# A nanobody against a Pseudomonas PAAR protein

A lone tryptophan stood out on a strand at the binding site of the target, a zinc-binding Pro-Ala-Ala-Arg (PAAR) protein from Pseudomonas involved in type VI secretion. Around it lay aliphatic side chains, charged loops and a methionine-bearing helix. The binder was a 115-residue nanobody. All structures and outcomes here were computed, and none was measured experimentally.

Target sequence: MTYVVREGDSTTTGGVVLSASGSHMWEDRRLARMGDPVWCELCAQVGFIAQGNPTFIDELVAVATHGQAVRCGCADGTHHLIASQDQLQADMEATIDIPKDMAEKARKRAKHMTRARRKSHEPLA

Starting nanobody: QVQLQESGGGLVQAGGSLRLSCAVSGITVSDYTMYWYRQAPGKQRELVAIIIRNGRKPYADSAKGRFTISRDNTKNTVYLQMDNLKPEDTAVYYCNADDGYEEYWGQGTQVTVSS

The two are predicted to dock like this:
């Protein structure tokens, strides 16, 4: 399906899109893109959107559409996005995987969000 | 200038309750995803609860069924209601605001649960 995913949309593991980086909104919610953080209810971790639709590009990053994958602590193929709206769509069904460098940045952010560390060089408590 | 100020921590017996507050200035809480984290002595900081901009409220497994996150937009404040407290809930609790671009941290409030 080509329905655009937005901040706050549900996922197949009972999770939710935590924050969306799209430059556009649809009905007061930002469009989700590759790399955006997603809560995984099944493994209780923050993951990230690992696929996008290349027929809908927002500032050089593919927007995520219904059924595209989330990478988290679960086995591959377990975690997928569920779009909550059926009006805004990408032009056609298409999927690309998140580029390796973007995936590393997204993975580091997701790990930080799961176990936020102090940013400074301060002594350990 | 953005400030997050946690309060409401203290000493409580096991089975008791506390309500933590995170009073926010310089930003509007409804524009941010708000988080509660905790850090016990000698442990890594861990996520406890989230309230996203649309009001959905994920919880870590350790918090489910006992803790409730909420927000009062008129007071620009986020809460963590903690019920049926256990000694393993002893930690410094921090609130955090994140909009995907900027993040802000509070200084923390100590919660100590005695047996």
């Amino acid at each position: 399906m080509t329905y655009v995913v937005r901040e706050g949309d549900s996922t197949t593991t009972g999770g939710v899109v935590l924050s969306a980086s799209g430059s556009h909104m649809w009905e007061d919610r930002r469009l989700a893109r590759m790399g955006d953080p997603v809560w995984c209810e099944l493994c209780a971790q923050v993951g990230f959107i690992a696929q996008g639709n290349p027929t809908f590009i927002d500032e050089l990053v593919a927007v995520a559409t219904h059924g595209q994958a989330v990478r988290c602590g679960c086995a591959d193929g377990t975690h997928h996005l569920i779009a909550s709206q059926d009006q805004l769509q990408a032009d056609m069904e298409a999927t690309i995987d998140i580029p390796k460098d973007m995936a590393e940045k997204a993975r580091k952010r997701a790990k930080h969000m799961t176990r936020a560390r102090r940013k400074s060089h301060e002594p350990l408590a | 200038q953005v400030q997050l100020q946690e309060s409401g921590g203290g000493l409580v017996q096991a089975g008791g309750s506390l309500r933590l507050s995170c009073a926010v200035s310089g930003i509007t809480v409804s524009d941010y995803t708000m988080y509660w984290y905790r850090q016990a002595p000698g442990k890594q900081r861990e996520l406890v609860a989230i309230i996203i901009r649309n009001g959905r409220k994920p919880y870590a497994d350790s918090a489910k069924g006992r803790f409730t996150i909420s927000r009062d937009n008129t007071k620009n404040t986020v809460y963590l209601q903690m019920d049926n407290l256990k000694p393993e809930d002893t930690a410094v609790y921090y609130c955090n605001a994140d909009d995907g671009y900027e993040e802000y941290w509070g200084q923390g409030t100590q919660v100590t649960v005695s047996s």

Numbering runs sequentially along each chain, without an antibody scheme. Every change was in the nanobody, and each variant was compared with the working design, the best one up to that point.

1. Y59L replaced a CDR2 tyrosine that only grazed target W39 and E41. The variant ranked far lower and had no reliable pose. Such light contacts hardly explain this, though the ring may have supported the nanobody's own structure.

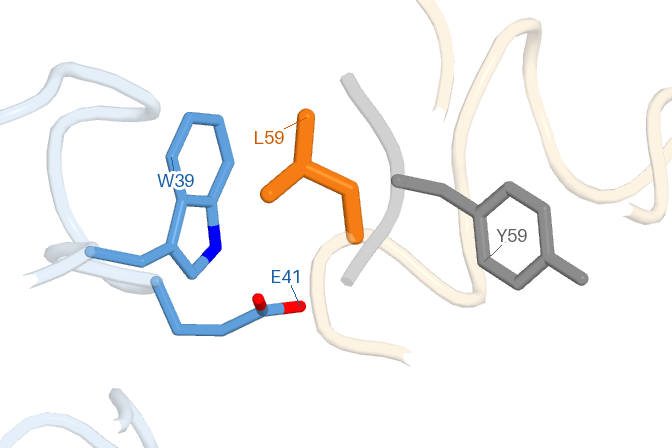
Y59L near target W39 and E41, with the old side chain gray, the new one orange and target residues blue. These views use one predicted model apiece and draw its polar contacts as dashes; the description keeps to bonds found in a majority of the models.

2. R56E and P58N came together in CDR2. The arginine had hydrogen-bonded to target S10 and the G8 backbone and leaned on V16, while the proline lay against target V16 and W39. The pair ranked far lower, with no dependable placement. Either the charge reversal or a polar amide on a hydrophobic patch could have been responsible.

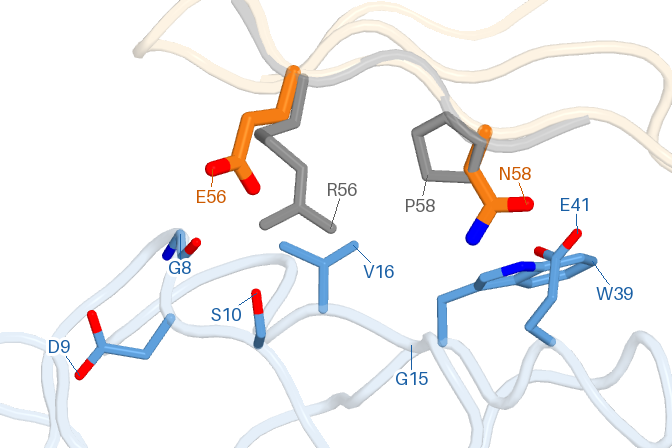
R56E and P58N with target G8, S10, V16 and W39.

3. I52K put a lysine where a CDR2 isoleucine had rested on target V16 and L18. It ranked far lower, and the docking became uncertain. A charge was probably costly between these aliphatic side chains.

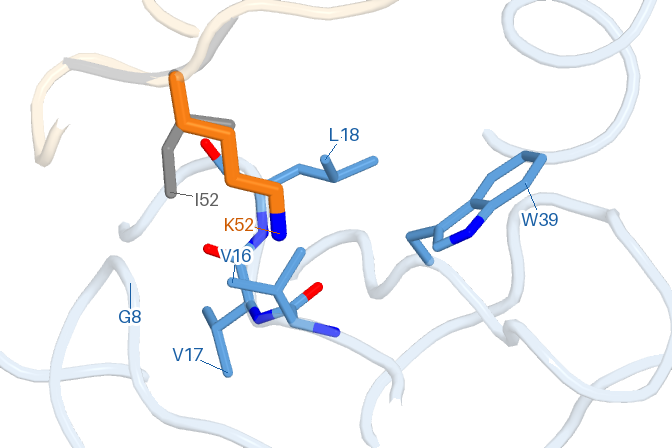
I52K beside target V16 and L18.

4. I52G removed the same side chain from target V16 and L18 altogether. This too ranked far lower and gave no trustworthy pose, suggesting that the site needed hydrophobic bulk as well as neutrality.

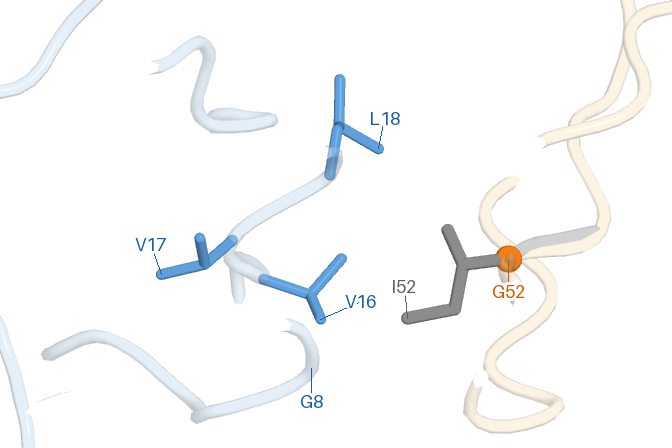
I52G beside target V16 and L18.

5. D98F exchanged a CDR3 aspartate, salt-bridged to R109 on the target helix, for an aromatic ring. The result ranked far lower, without a settled binding mode. Losing the ion pair was the likely cause.

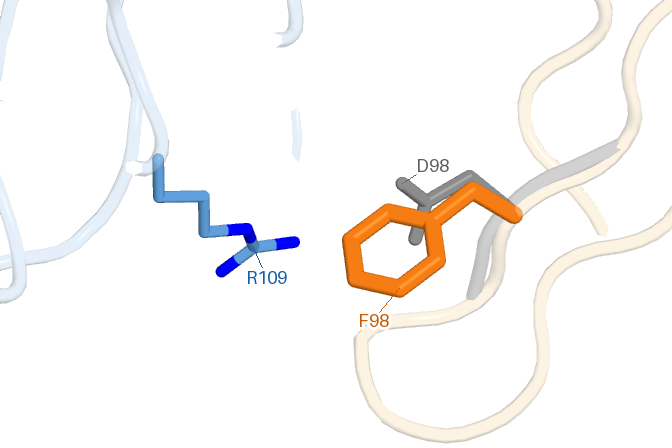
D98F and target R109.

6. D98Q offered target R109 a neutral amide in place of that aspartate. The variant ranked far lower and could not be placed reliably. Polarity alone was apparently no substitute for the short, charged side chain.

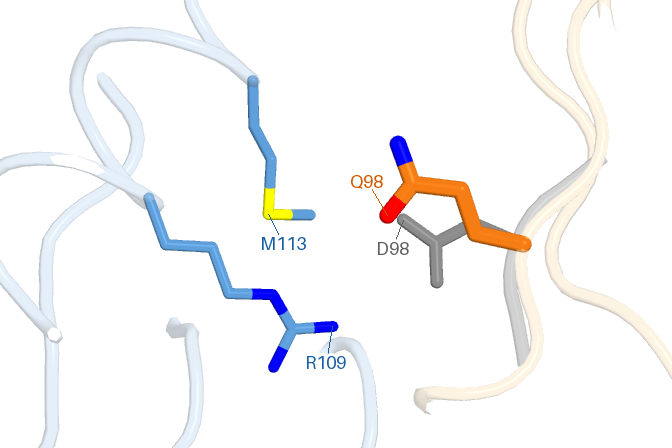
D98Q with target R109 and M113.

7. Y35I shrank a CDR1 tyrosine lying against target M113, and Y59W enlarged the ring skimming target W39 and E41. Together they ranked far lower, leaving the pose unresolved. Methionine sits well against aromatic rings, so losing Y35 may have hurt, but the two effects were inseparable.

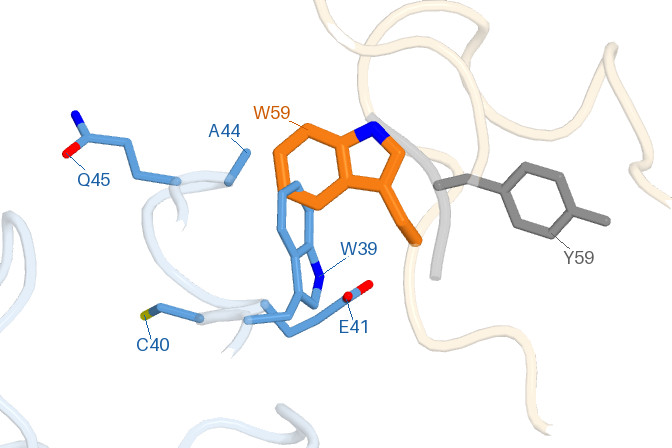
Y59W near target W39 and E41.

8. P58L replaced the proline on target V16 and W39, while Y101A trimmed a CDR3 tyrosine that brushed target S21. This variant ranked lower, with no convincing pose. Leucine may have been too long for the spot, although the alanine could also have contributed.

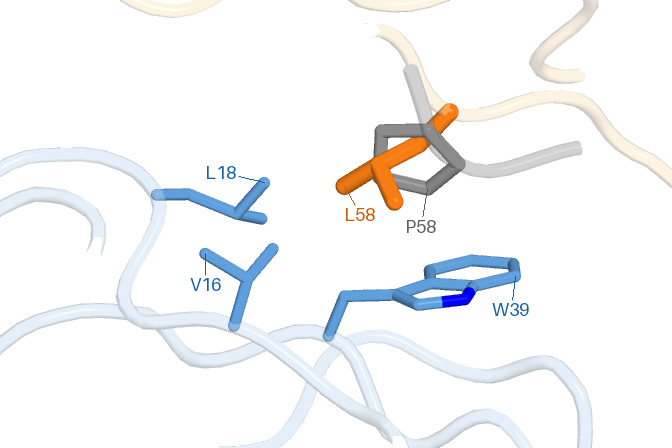
P58L with target V16, L18 and W39.

9. R53Y and N54E altered neighbours in CDR2. The arginine had formed a salt bridge with target E7, and the asparagine lay at the fringe of target E7, G8 and R29. The combination ranked far lower and docked ambiguously. Removing a positive charge and adding a negative one beside a glutamate were both plausible liabilities.

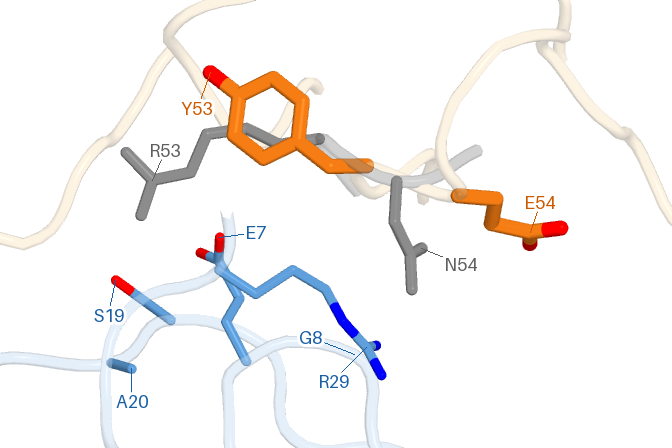
R53Y and N54E near target E7, G8 and R29.

10. P58V put valine in place of the proline touching target V16 and W39. It ranked higher and became the working design. The valine kept the W39 contact but not the one with V16, so added contacts did not explain the gain. A compact, β-branched residue may simply have suited the local backbone better.

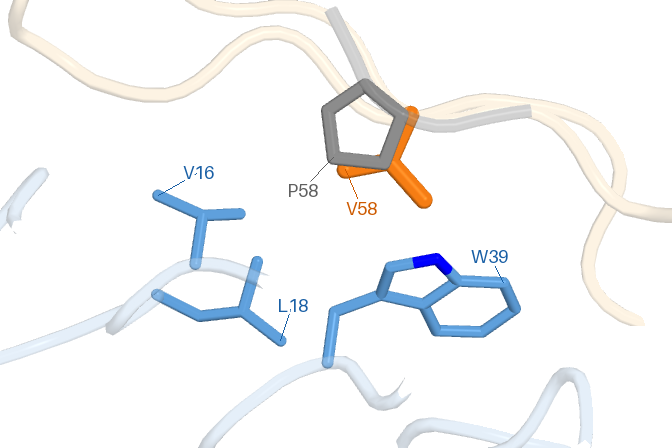
P58V with target V16, L18 and W39.

11. I52Y enlarged the isoleucine, now resting on target L18, and G100E added an acid where a CDR3 glycine had barely reached target S19 and R109. The variant ranked far lower, and no credible pose emerged. Crowding at either position, or the loss of glycine's flexibility, could account for it.

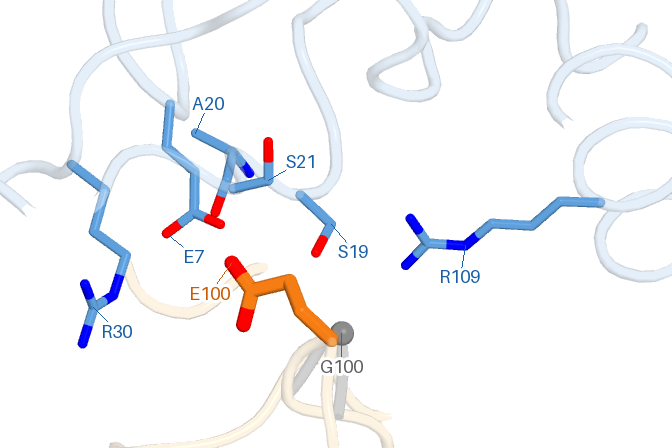
G100E near target S19 and R109.

12. V58L lengthened the valine against target W39 by one carbon. The ranking fell far lower. Leucine reached both V16 and W39 on the target, but the nanobody's I52 lost target L18, and its R56 traded target G8 and V16 for backbone hydrogen bonds to G14 and G15. The extra bulk seemingly pushed CDR2 out of register.

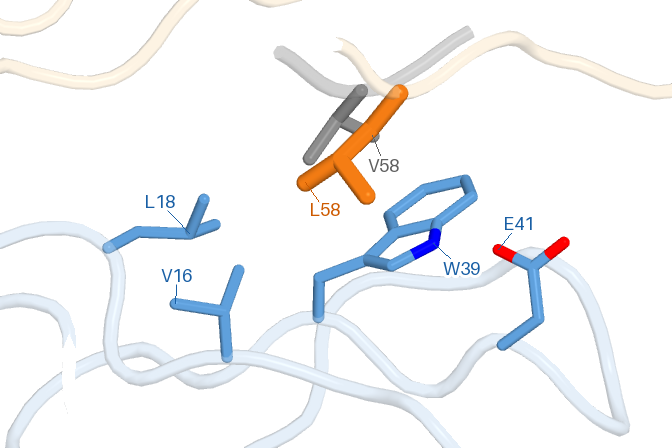
V58L with target V16, L18 and W39.

13. R56Q replaced the arginine contacting target G8, S10 and V16, and Y101I replaced the tyrosine, by then hydrogen-bonded to the target S21 backbone. The pair ranked higher, and both were carried forward. Q56 nestled against G8 and kept the backbone hydrogen bond, while I101 made no lasting contact. Elsewhere, nanobody E103 gained a salt bridge to target K119, T33 lost its hydrogen bond to the target L18 backbone, and R45 left target A116. A shorter, neutral donor may have suited G8, but neither change could be credited alone.

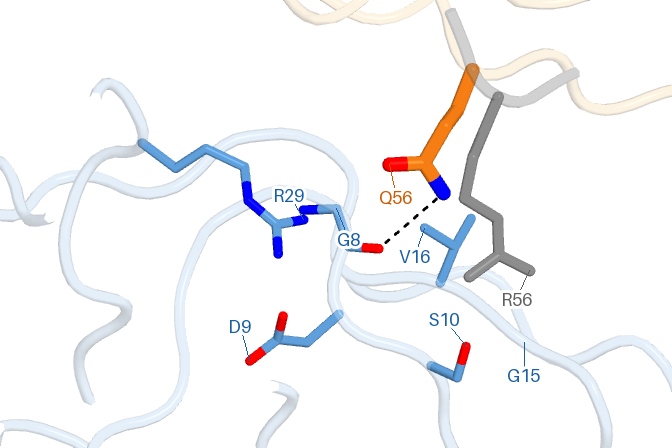
R56Q near target G8, S10 and V16.

14. I52L swapped the isoleucine on target L18 for its isomer, and the variant ranked lower. Leucine still touched L18, but nanobody R53 lost a hydrogen bond to target S19, nanobody T33 gained one, and the bridge from E103 to target K119 disappeared. Together with the earlier substitutions, this suggested that isoleucine's particular shape mattered.

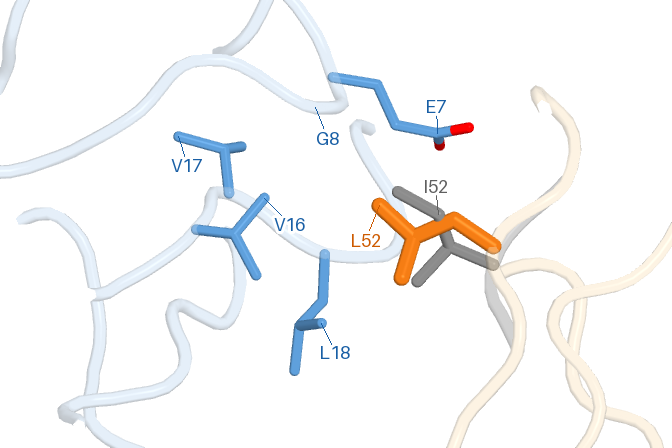
I52L beside target V16 and L18.

15. E102D shortened a CDR3 glutamate that had no persistent target contact. It ranked about the same and was not kept. The aspartate also stayed clear of the target, which probably explains the indifference, although nanobody R45 regained target A116.

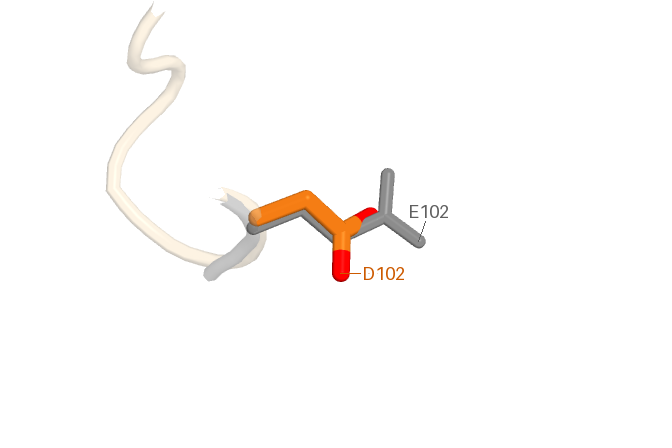
E102D, with no target residue close enough to be drawn.

16. T33L replaced a CDR1 threonine that now only skirted target L18 and S19. The variant ranked higher and became the working design. Leucine settled against both residues, though the bridge from nanobody E103 to target K119 was lost. With the threonine's hydrogen bond already gone, a larger nonpolar side chain probably made better use of the space beside L18.

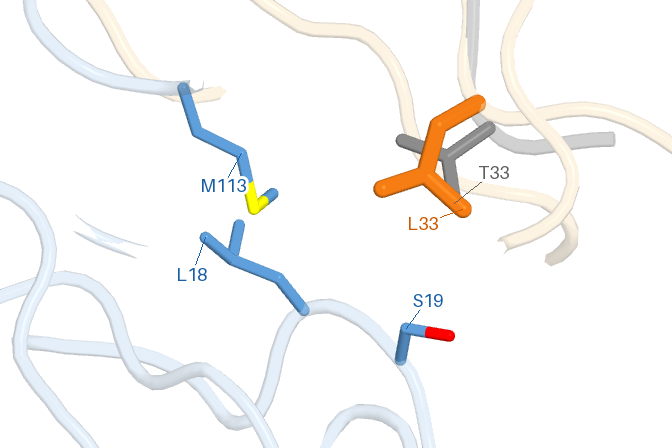
T33L with target L18, S19 and M113.

17. R53T replaced the arginine that was salt-bridged to target E7 and hydrogen-bonded to S19, while Y59I replaced the tyrosine at the edge of target W39. Together they ranked far lower. T53 managed only a hydrogen bond to E7, I59 held no stable contact, and nanobody D61 came close to the like-charged target E41. The lost ion pair, the missing ring and that repulsion could each have contributed.

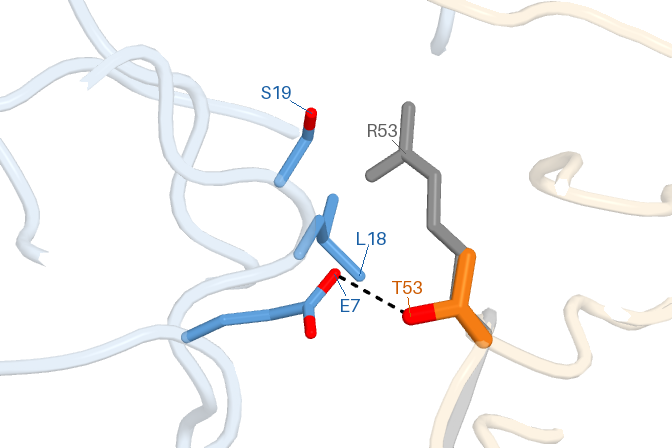
R53T near target E7 and S19.

18. R53L alone exchanged the arginine serving target E7 and S19 for leucine. It ranked far lower. Leucine scarcely reached E7 and could supply neither charge nor hydrogen bond, the clearest sign that the arginine's polar interactions mattered.

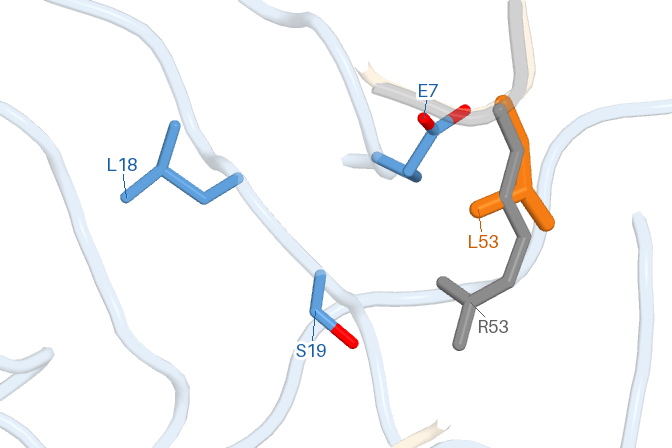
R53L near target E7 and S19.

The best design overall was variant 16, carrying T33L, R56Q, P58V and Y101I. It ranked far higher than the start, and its interface was predicted with confidence.

Final nanobody: QVQLQESGGGLVQAGGSLRLSCAVSGITVSDYLMYWYRQAPGKQRELVAIIIRNGQKVYADSAKGRFTISRDNTKNTVYLQMDNLKPEDTAVYYCNADDGIEEYWGQGTQVTVSS

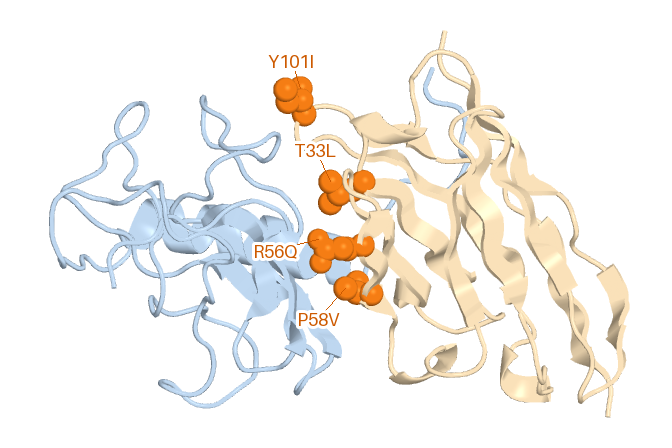
The whole final complex, with the target pale blue, the nanobody pale orange and side chains differing from the start as orange spheres.

The predictions favored closely fitted aliphatic side chains on the target's hydrophobic patch: nanobody L33, I50 and I52 around target L18, and V58 with L47 against target W39. Shape counted, since leucine ranked below isoleucine at 52 and far below valine at 58. At the rim they favored arginine at 53 for target E7 and S19, and accepted glutamine at 56 as a donor to the G8 backbone. Aspartate was preferred at 98, even though its bridge to target R109 was not among the final contacts, as was tyrosine at 59, for reasons the contacts left unclear.

The rest of the modelled interface was little tested. Nanobody Y35, Y37, E103 and W105 met target H112, M113, A116 and R118, and K64 paired with target E41, while R45 sat close to the like-charged target R118. On these predictions, a binder should avoid a charge or a cavity at 52, extra length at 58, loss of the ring at 59, and neutral replacements at 53 or 98.